# Interface swaps in an antibody Fv directed at the protease Prp

Target, the ribosomal processing cysteine protease Prp from Eubacteriales (possibly a single domain): MTQITELYRDNELIGFRVGGHANYSIPGRDIVCAAISALTINTINSIGELSDAEMEIQEGLNGNIQYCVVSKPDIITHTLLKAALIGYKNIAEQYPENVSIVERR

Starting Fv: VH: EVQLVESGGGLVQPGGSLRLSCAASGFILFFYVIHWVRQAPGKGLEWVAYIHPNYAEIDYADSVKGRFTISADTSKNTAYLQMNSLRAEDTAVYYCSRARGNRKHPGYFIYWGQGTLVTVSS VL: DIQMTQSPSSLSASVGDRVTITCRASQAIDDELAWYQQKPGKAPKLLIYAADSLRSGVPSRFSGSGSGTDFTLTISSLQPEDFATYYCQSTYGTITFGQGTKVEIK

Here is the predicted structure of the unmutated complex.
Amino acid sequence: MTQITELYRDNELIGFRVGGHANYSIPGRDIVCAAISALTINTINSIGELSDAEMEIQEGLNGNIQYCVVSKPDIITHTLLKAALIGYKNIAEQYPENVSIVERR
Amino acid sequence: EVQLVESGGGLVQPGGSLRLSCAASGFILFFYVIHWVRQAPGKGLEWVAYIHPNYAEIDYADSVKGRFTISADTSKNTAYLQMNSLRAEDTAVYYCSRARGNRKHPGYFIYWGQGTLVTVSS
Amino acid sequence: DIQMTQSPSSLSASVGDRVTITCRASQAIDDELAWYQQKPGKAPKLLIYAADSLRSGVPSRFSGSGSGTDFTLTISSLQPEDFATYYCQSTYGTITFGQGTKVEIK
């Protein structure tokens, strides 16, 4: 199961942790991992190209990727992070046995 | 902790070759611009090359074009500078540096390694 | 290529003095300029980016100003730990450093 964790600073969404990559050989899981990866990379690239935000993009435990805005968020970064959340939630709704979303306060 | 560790420097004769490594930790190198910057003894800073692995972007200073090749192995989180046809004027401490951000701010050198000395002498 | 000319090449000042270093670009570079501090035997440290933006963790006595071709780094009250060489750097088109300004504490 892939776990997507919402990351907050001062009650503002600033990023995500994307991980939990056990059993990647399951056929439906390969498609889900590809969708999550495409959304994640597109979100990182979009924030970098469309905003002045500074990001930290790190490998977490068990090969997780964590990406966070470390500068002061603006309307562009808020919008792109919320769009990513909408995308992650849609994937989790379609594949609830493969993807879960966790809010971290 | 963001860290960059250079290695591979040493003494080499003119016309020789060396490969420098920049081992990165604390961040995913794929998403960042990595630069090489050199400083000849007692002299100022000179930019050498950069690579942005995510966008497959590479560029070189005119002084090293055709002789130096920058690359990255994202599976090892490491950048490399292959230096061929070395000249005495290539003698310098070579630093690798991570840029501040991704594509929009490619040239602000926020993190630096300790440097590795390359000496080109007969 | 863009050439970056710093002035002065060196200066001596007392603790508490206001120090000003200038950097001139050979052509307009908008605000695409950074300032670095380098102490002997150490790698450079980014102080200012985008001409006037202070890097997190850099003391507020450092400030940058300017746009286009003329840029200034100011140290409002020089401290003993500010003994160093300072470099400006353009990222507009090509990446080019100034020749450096050595600041010595009396």
């Amino acid at each position: 199961m892939t776990q997507i964790t919402e990351l907050y600073r001062d009650n503002e969404l600033i990023g995500f942790r994307v991980g939990g990559h056990a059993n990647y050989s399951i056929p439906g899981r390969d498609i889900v991992c590809a969708a999550i990866s495409a959304l994640t990379i597109n979100t990182i690239n979009s924030i970098g190209e469309l905003s002045d935000a500074e990001m930290e993009i790190q490998e977490g435990l068990n090969g997780n990727i964590q990406y966070c805005v470390v500068s002061k968020p603006d309307i562009i970064t808020h919008t792109l992070l919320k769009a990513a959340l909408i995308g992650y939630k849609n994937i989790a709704e379609q594949y609830p046995e493969n993807v879960s979303i966790v809010e971290r306060r | 902790e963001v860290q960059l560790v250079e290695s591979g420097g040493g003494l080499v004769q003119p016309g020789g070759s060396l490969r420098l490594s920049c081992a990165a930790s604390g961040f995913i190198l794929f998403f960042y611009v990595i630069h090489w910057v050199r400083q000849a003894p007692g002299k100022g800073l000179e930019w050498v090359a950069y690579i942005h692995p995510n966008y497959a972007e590479i560029d070189y200073a005119d002084s090293v074009k055709g002789r130096f090749t920058i690359s990255a192995d994202t599976s090892k989180n490491t950048a490399y500078l292959q230096m061929n046809s070395l000249r005495a004027e290539d003698t310098a401490v070579y630093y690798c540096s991570r840029a501040r951000g991704n594509r929009k701010h490619p040239g602000y050198f926020i993190y630096w390694g300790q440097g590795t000395l390359v000496t080109v002498s007969s | 290529d863009i050439q970056m000319t710093q002035s002065p090449s060196s200066l001596s000042a007392s603790v508490g003095d206001r120090v000003t270093i200038t950097c001139r670009a050979s052509q307009a570079i908008d605000d695409e300029l950074a300032w670095y501090q380098q102490k002997p035997g150490k790698a450079p440290k980014l102080l200012i980016y985008a001409a006037d933006s202070l890097r997190s963790g850099v003391p507020s006595r450092f400030s940058g100003s300017g746009s286009g071709t003329d840029f200034t780094l100011t140290i409002s009250s020089l401290q003993p730990e500010d003994f160093a060489t300072y470099y400006c750097q353009s990222t507009y088109g090509t990446i080019t450093f100034g020749q450096g300004t050595k600041v010595e504490i009396k």

The site ran from a target helix (Ile44, Asn45, Glu49) through a loop (Ser51 to Glu54) into strands (Met55 to Glu59, and Ile65), combining hydrophobic side chains with acidic ones. The starting Fv met it through all three heavy-chain CDRs.

HC and LC mark the binder's heavy and light chains, each numbered sequentially, and all other residues are the target's. Each candidate was made from and compared with the parent, the best design up to that point. All structures, and all judgments of whether binding rose, fell or held, were computed rather than measured.

## 1. HC Gly26→Ala/Tyr32→Ala

In CDR-H1, HC Gly26 grazed target Gln58, while HC Tyr32 lay against Ile57 and hydrogen-bonded to the backbone of Met55 and Ile57. Predicted affinity was far lower. No reliable pose emerged, so new contacts could not be read. Removing the ring that covered the strand was a plausible cause.

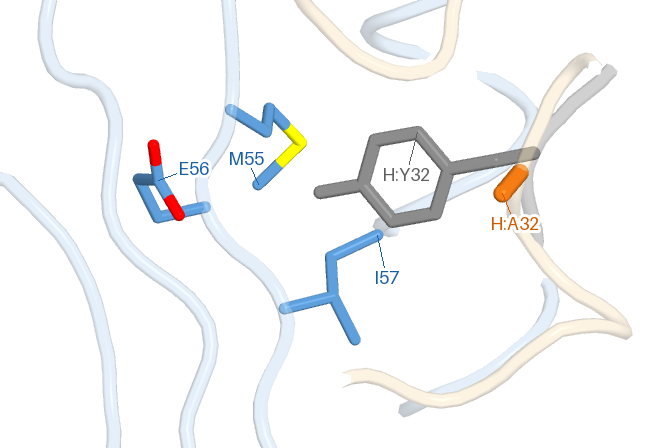
HC Tyr32→Ala beside target Met55, Glu56 and Ile57, with the old side chain gray, the new one orange and target residues blue. In every panel, a dashed line is a polar contact in that particular model; the text follows the consensus of the predictions, so the two can differ.

## 2. HC Tyr32→Lys/Arg98→Leu

These swaps replaced the same CDR-H1 tyrosine and HC Arg98 of CDR-H3, which formed a salt bridge with target Glu56. The candidate was expected to be a much weaker binder, and its placement was uncertain. Lysine probably substituted poorly for a ring against Ile57, and leucine could not pair with a carboxylate.

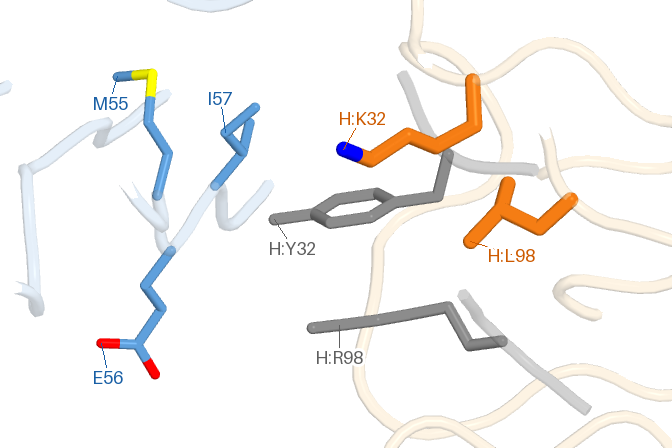
HC Tyr32→Lys/Arg98→Leu with target Met55, Glu56 and Ile57.

## 3. HC Phe27→Val/Tyr55→Gln

HC Phe27 only brushed target Ile57 and Gln58, whereas HC Tyr55, in CDR-H2, rested on Glu49 and hydrogen-bonded to it. The pair was computed to be strongly unfavorable, with no dependable model of the complex. Glutamine may have been unable to reproduce the tyrosine's flat packing surface, although the smaller HC Val27 could also have unsettled CDR-H1.

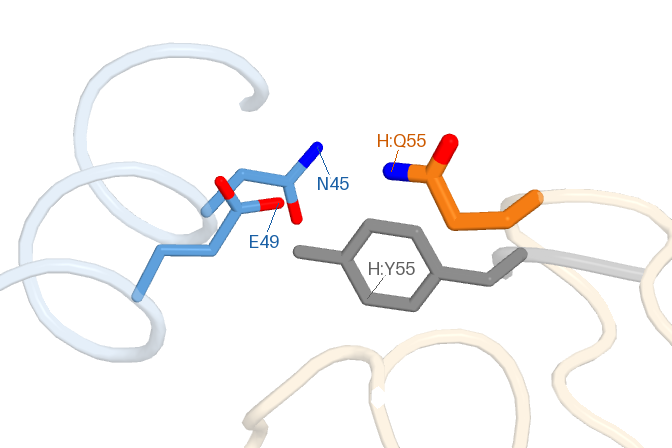
HC Tyr55→Gln near target Asn45 and Glu49.

## 4. HC Phe31→Tyr/Arg98→Gln

HC Phe31 sat on a hydrophobic patch of target Ile44, Ile57 and Ile65, and HC Arg98 paired with Glu56. This candidate came out far behind in the prediction and could not be positioned with confidence. A hydroxyl among isoleucines, the lost charge, or both may have been responsible.

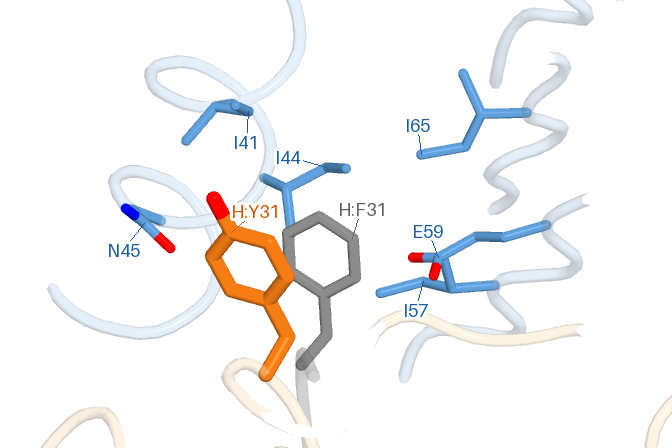
HC Phe31→Tyr among target Ile41, Ile44, Asn45, Ile57, Glu59 and Ile65.

## 5. HC Tyr32→Phe/Asn54→Arg

HC Tyr32 bonded to the target strand's backbone, and HC Asn54 of CDR-H2 hydrogen-bonded to Asn45. Predicted affinity was about the same, and the parent was retained. HC Phe32 still packed against Ile57 without the hydrogen bonds, while HC Arg54 made only glancing contact with Ile41 and Asn45. Unless the swaps offset each other, this suggested that the ring at HC 32 mattered more than its hydroxyl.

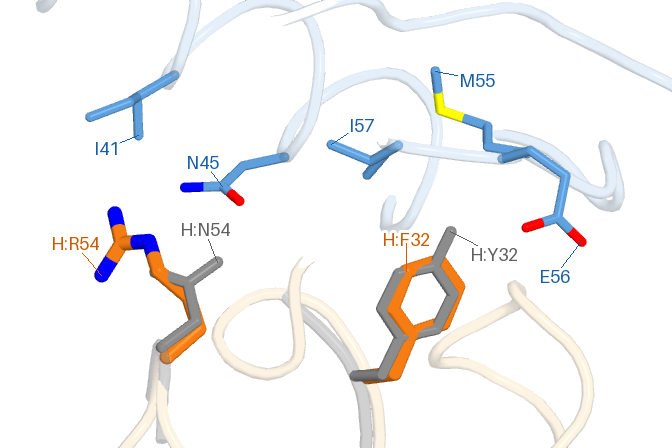
HC Tyr32→Phe/Asn54→Arg with target Ile41, Asn45, Met55, Glu56 and Ile57.

## 6. HC Tyr55→Asn/His105→Arg

HC Tyr55 engaged target Glu49, while HC His105 in CDR-H3 had no persistent target contact. The swaps were predicted to weaken binding greatly, and no trustworthy pose was obtained. Asparagine was probably too short to take the tyrosine's place, though an indirect effect of HC Arg105 remained possible.

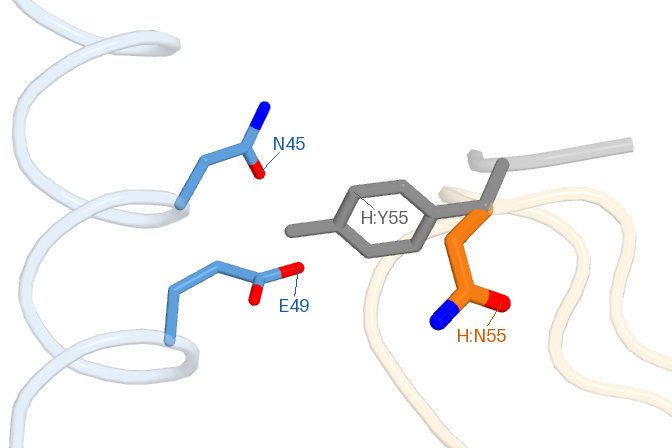
HC Tyr55→Asn near target Asn45 and Glu49.

## 7. HC Pro53→Ala/Gly101→His

Neither HC Pro53 (CDR-H2) nor HC Gly101 (CDR-H3) touched the target consistently. The candidate came out ahead in the prediction and became the parent.

HC Ala53 stayed off the target, but HC His101 packed against Ile44, Met55 and Ile57 and hydrogen-bonded to the Ile44 backbone. Nearby, HC Asn102 gained a bond to the Ser51 backbone, and HC Arg103 gained a backbone-to-backbone bond with Gly48 and a salt bridge with Glu49. The histidine seemed to fill space between helix and strand and to seat CDR-H3, although its effect was not isolated.

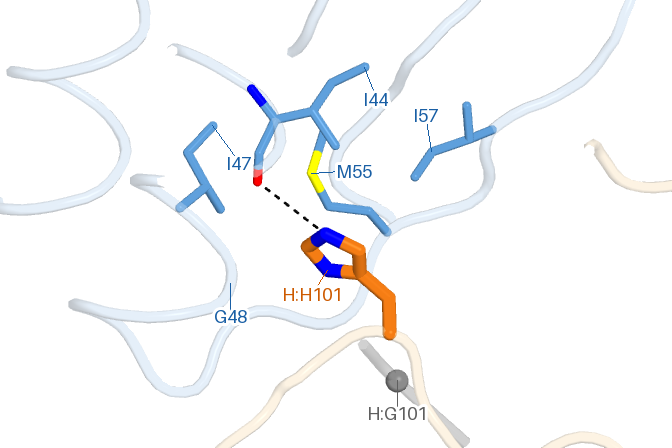
HC Gly101→His among target Ile44, Ile47, Gly48, Met55 and Ile57.

## 8. HC Arg100→Met/Lys104→Arg/LC Asp30→Tyr

In CDR-H3, HC Arg100 and HC Lys104 formed salt bridges with target Glu54 and Asp52, respectively. LC Asp30, in CDR-L1, made no steady contact. Predicted affinity was higher, and all three swaps were carried forward.

HC Met100 packed on Glu54. HC Arg104 kept the Asp52 bridge, lay against Ser51 and bonded to the Leu50 backbone, while LC Tyr30 remained out of contact. The backbones of HC His101 and HC Asn102 now bonded to Glu54, and HC Asn102 also bonded to the Ala53 backbone. These gains may have outweighed the salt bridges lost at HC 100 and between HC Arg103 and Glu49.

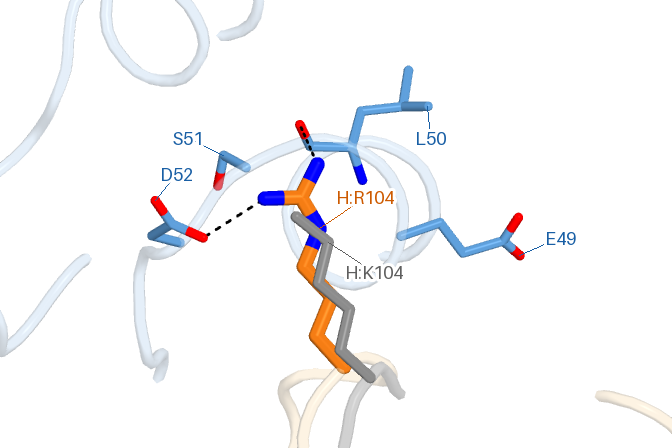
HC Lys104→Arg beside target Glu49, Leu50, Ser51 and Asp52.

## 9. HC Pro106→Glu/Gly107→His

HC Pro106 and HC Gly107 lay further along CDR-H3, without lasting target contacts. The pair was computed to be favorable, making this candidate the parent. Neither new residue engaged the target, but HC Arg104 gained a hydrogen bond to the Glu49 backbone. Direct contacts did not explain the result; replacing proline and glycine may have altered the loop's preferred shape.

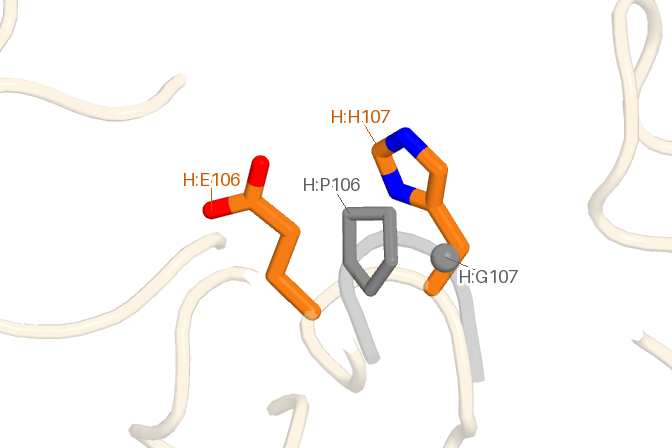
HC Pro106→Glu/Gly107→His, with no target residue close enough to be drawn.

## 10. HC Phe31→Ser/Tyr55→Asn

In this parent, HC Phe31 covered target Ile41, Ile44 and Ile57, while HC Tyr55 packed on Asn45 and Glu49 and bonded to the latter. A much weaker binder was expected. HC Ser31 reached only Ile57, HC Asn55 lost steady contact, and HC Arg103 stopped packing on Gly48. A new bond from HC His105 to Glu54 apparently could not offset the lost aromatic packing on the helix.

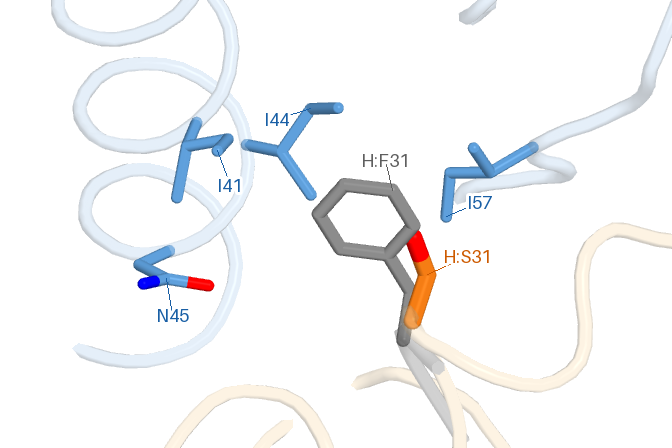
HC Phe31→Ser with target Ile41, Ile44, Asn45 and Ile57.

## 11. HC Gly26→Arg/Arg98→Gly/Asn102→Gln

HC Gly26 skimmed target Gln58, and HC Arg98 paired with Glu56. HC Asn102 bonded to the Ser51 and Ala53 backbone and, through its own backbone, to Glu54. The candidate fell far behind in the prediction, and its pose was unreliable. Loss of the salt bridge or a poorer fit of the longer amide could have contributed, but the three swaps could not be separated.

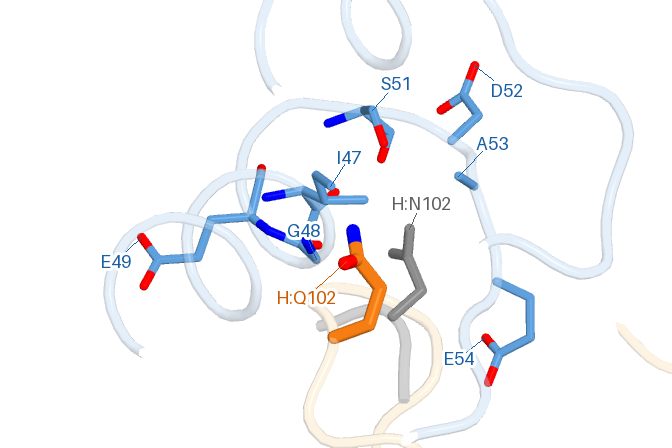
HC Asn102→Gln, overlaid on the parent's pose, with target Ile47, Gly48, Glu49 and Ser51 to Glu54.

## 12. HC Gly26→Leu/Asn102→Arg

The swaps involved HC Gly26, at the rim near target Gln58, and HC Asn102, bonded along the target loop. They were predicted to weaken binding. HC Leu26 still only grazed Gln58. HC Arg102 kept the Ser51 and Glu54 bonds and added packing and a salt bridge with Asp52, but lost the Ala53 bond. HC Arg104 also lost its bonds to the Glu49 and Ser51 backbone, suggesting that a second arginine at Asp52 disturbed the first.

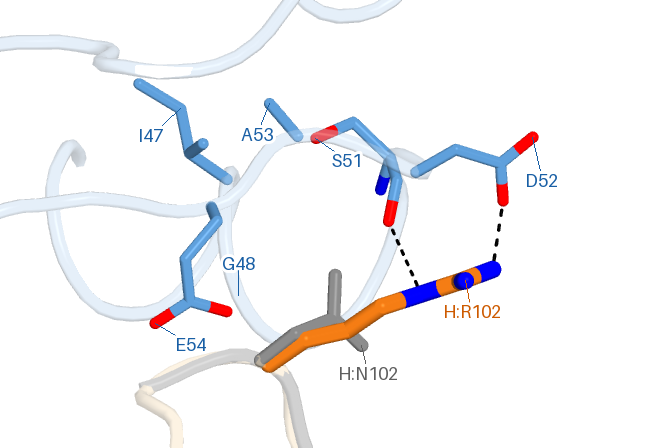
HC Asn102→Arg beside target Ile47, Gly48 and Ser51 to Glu54.

## 13. HC Phe31→Trp/Tyr55→Phe/Arg103→Asn

HC Phe31 occupied the isoleucine patch, HC Tyr55 bonded to target Glu49, and HC Arg103 lay over Gly48 and Glu49, backbone-bonded to Gly48. The combination was computed to be highly unfavorable.

HC Trp31 extended its packing to Ile65, and HC Asn103 preserved the arginine's contacts. However, HC Phe55 scarcely reached Asn45 and Glu49, and HC His101 lost its bond to Ile44. The missing hydroxyl may have loosened the grip on the helix, or the bulkier tryptophan may have shifted the fit around Ile44.

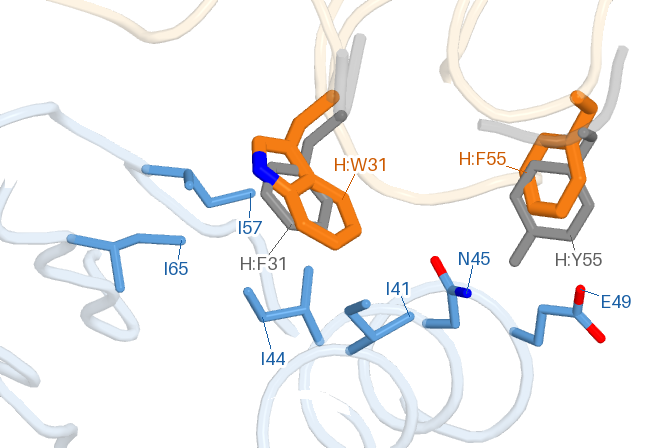
HC Phe31→Trp/Tyr55→Phe with target Ile41, Ile44, Asn45, Glu49, Ile57 and Ile65.

## 14. HC Met100→Arg/His101→Ile

HC Met100 rested on target Glu54. HC His101 packed between Ile44, Met55 and Ile57 and bonded to the Ile44 backbone and to Glu54. Predicted affinity was much lower.

HC Arg100 regained the Glu54 salt bridge and bonded to the Asp52 backbone, but HC Ile101 touched only Met55 and Ile57. HC Asn102 lost its bonds to Ala53 and Glu54, and HC Arg104 its bond to Ser51. A purely hydrophobic side chain at HC 101 seemed insufficient, and the returning arginine may also have disrupted the bonds to Glu54.

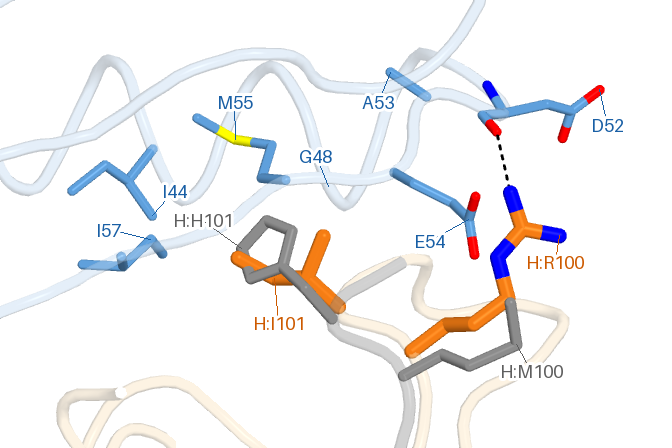
HC Met100→Arg/His101→Ile with target Ile44, Gly48, Asp52 to Met55, and Ile57.

## 15. HC Arg98→Lys/Arg103→Leu

HC Arg98 paired with target Glu56, and HC Arg103 lay on Gly48 and Glu49, backbone-bonded to Gly48. The swaps were predicted to weaken binding sharply. HC Lys98 made no stable contact despite its charge, perhaps lacking arginine's reach and geometry. HC Leu103 barely met Gly48 and lost the backbone bond, so CDR-H3 had loosened at both strand and helix.

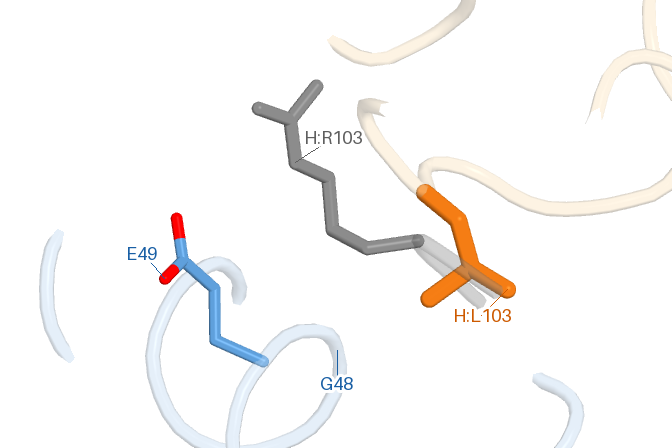
HC Arg103→Leu beside target Gly48 and Glu49.

## 16. HC Ile58→Thr/His101→Gly

HC Ile58 in CDR-H2 had no regular target contact, whereas HC His101 spanned target Ile44, Met55 and Ile57. This candidate was expected to be a far weaker binder. HC Thr58 stayed off the target, and HC Gly101 kept only the backbone bond to Glu54. HC Asn102 gained packing on Asp52, but emptying the space between helix and strand probably cost more.

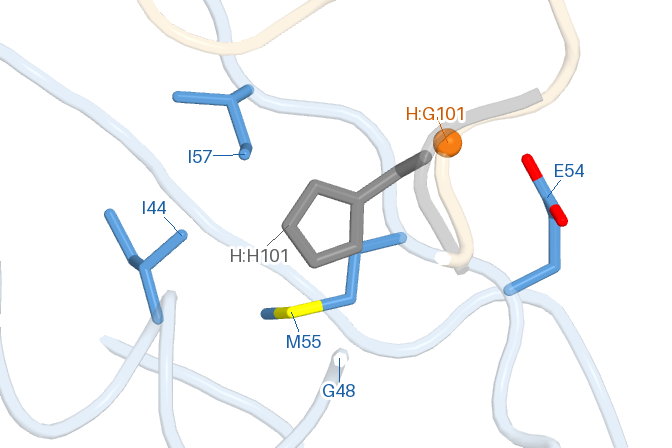
HC His101→Gly with target Ile44, Gly48, Glu54, Met55 and Ile57.

## Final design

Candidate 9 was the best overall. It carried HC Pro53→Ala/Arg100→Met/Gly101→His/Lys104→Arg/Pro106→Glu/Gly107→His and LC Asp30→Tyr. Its predicted affinity was far higher than that of the starting Fv, and its interface was modelled with confidence.

Final Fv: VH: EVQLVESGGGLVQPGGSLRLSCAASGFILFFYVIHWVRQAPGKGLEWVAYIHANYAEIDYADSVKGRFTISADTSKNTAYLQMNSLRAEDTAVYYCSRAMHNRRHEHYFIYWGQGTLVTVSS VL: DIQMTQSPSSLSASVGDRVTITCRASQAIYDELAWYQQKPGKAPKLLIYAADSLRSGVPSRFSGSGSGTDFTLTISSLQPEDFATYYCQSTYGTITFGQGTKVEIK

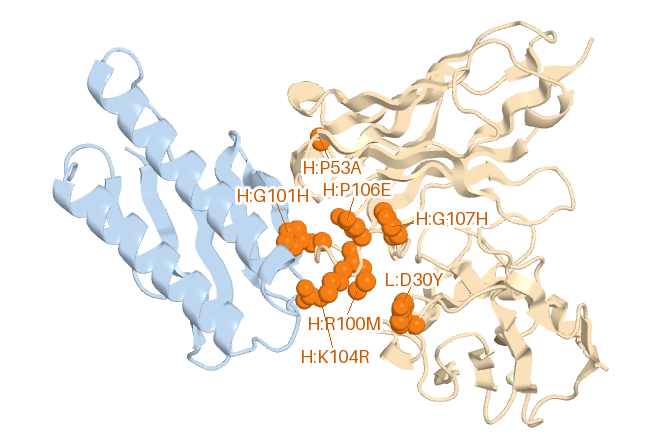
The whole final complex, with the target pale blue, the binder pale orange and side chains that differ from the start as orange spheres.

## What the target wants from a binder

Because swaps always came in groups, preferences at single positions remained inferences. On the target's isoleucine patch and strand, the predictions favored phenylalanine at HC 31 and an aromatic ring at HC 32. HC Ile28, never varied, packed there too and backbone-bonded to Ile57. Between helix and strand they favored histidine at HC 101, which could both pack and hydrogen-bond.

At the acidic residues, they favored tyrosine at HC 55 for Glu49, and arginine at HC 98 for Glu56 and at HC 104 for Asp52. Along the helix end and loop, the preferred arrangement was HC Met100, Asn102 and Arg103, in a hydrogen-bond network that relied heavily on backbone atoms.

The predictions argued against removing the interface aromatics, replacing HC His101, and assuming that similar residues were interchangeable, such as lysine for HC Arg98 or phenylalanine for HC Tyr55. Despite the site's acidity, candidates that added salt bridges while losing backbone hydrogen bonds came out behind.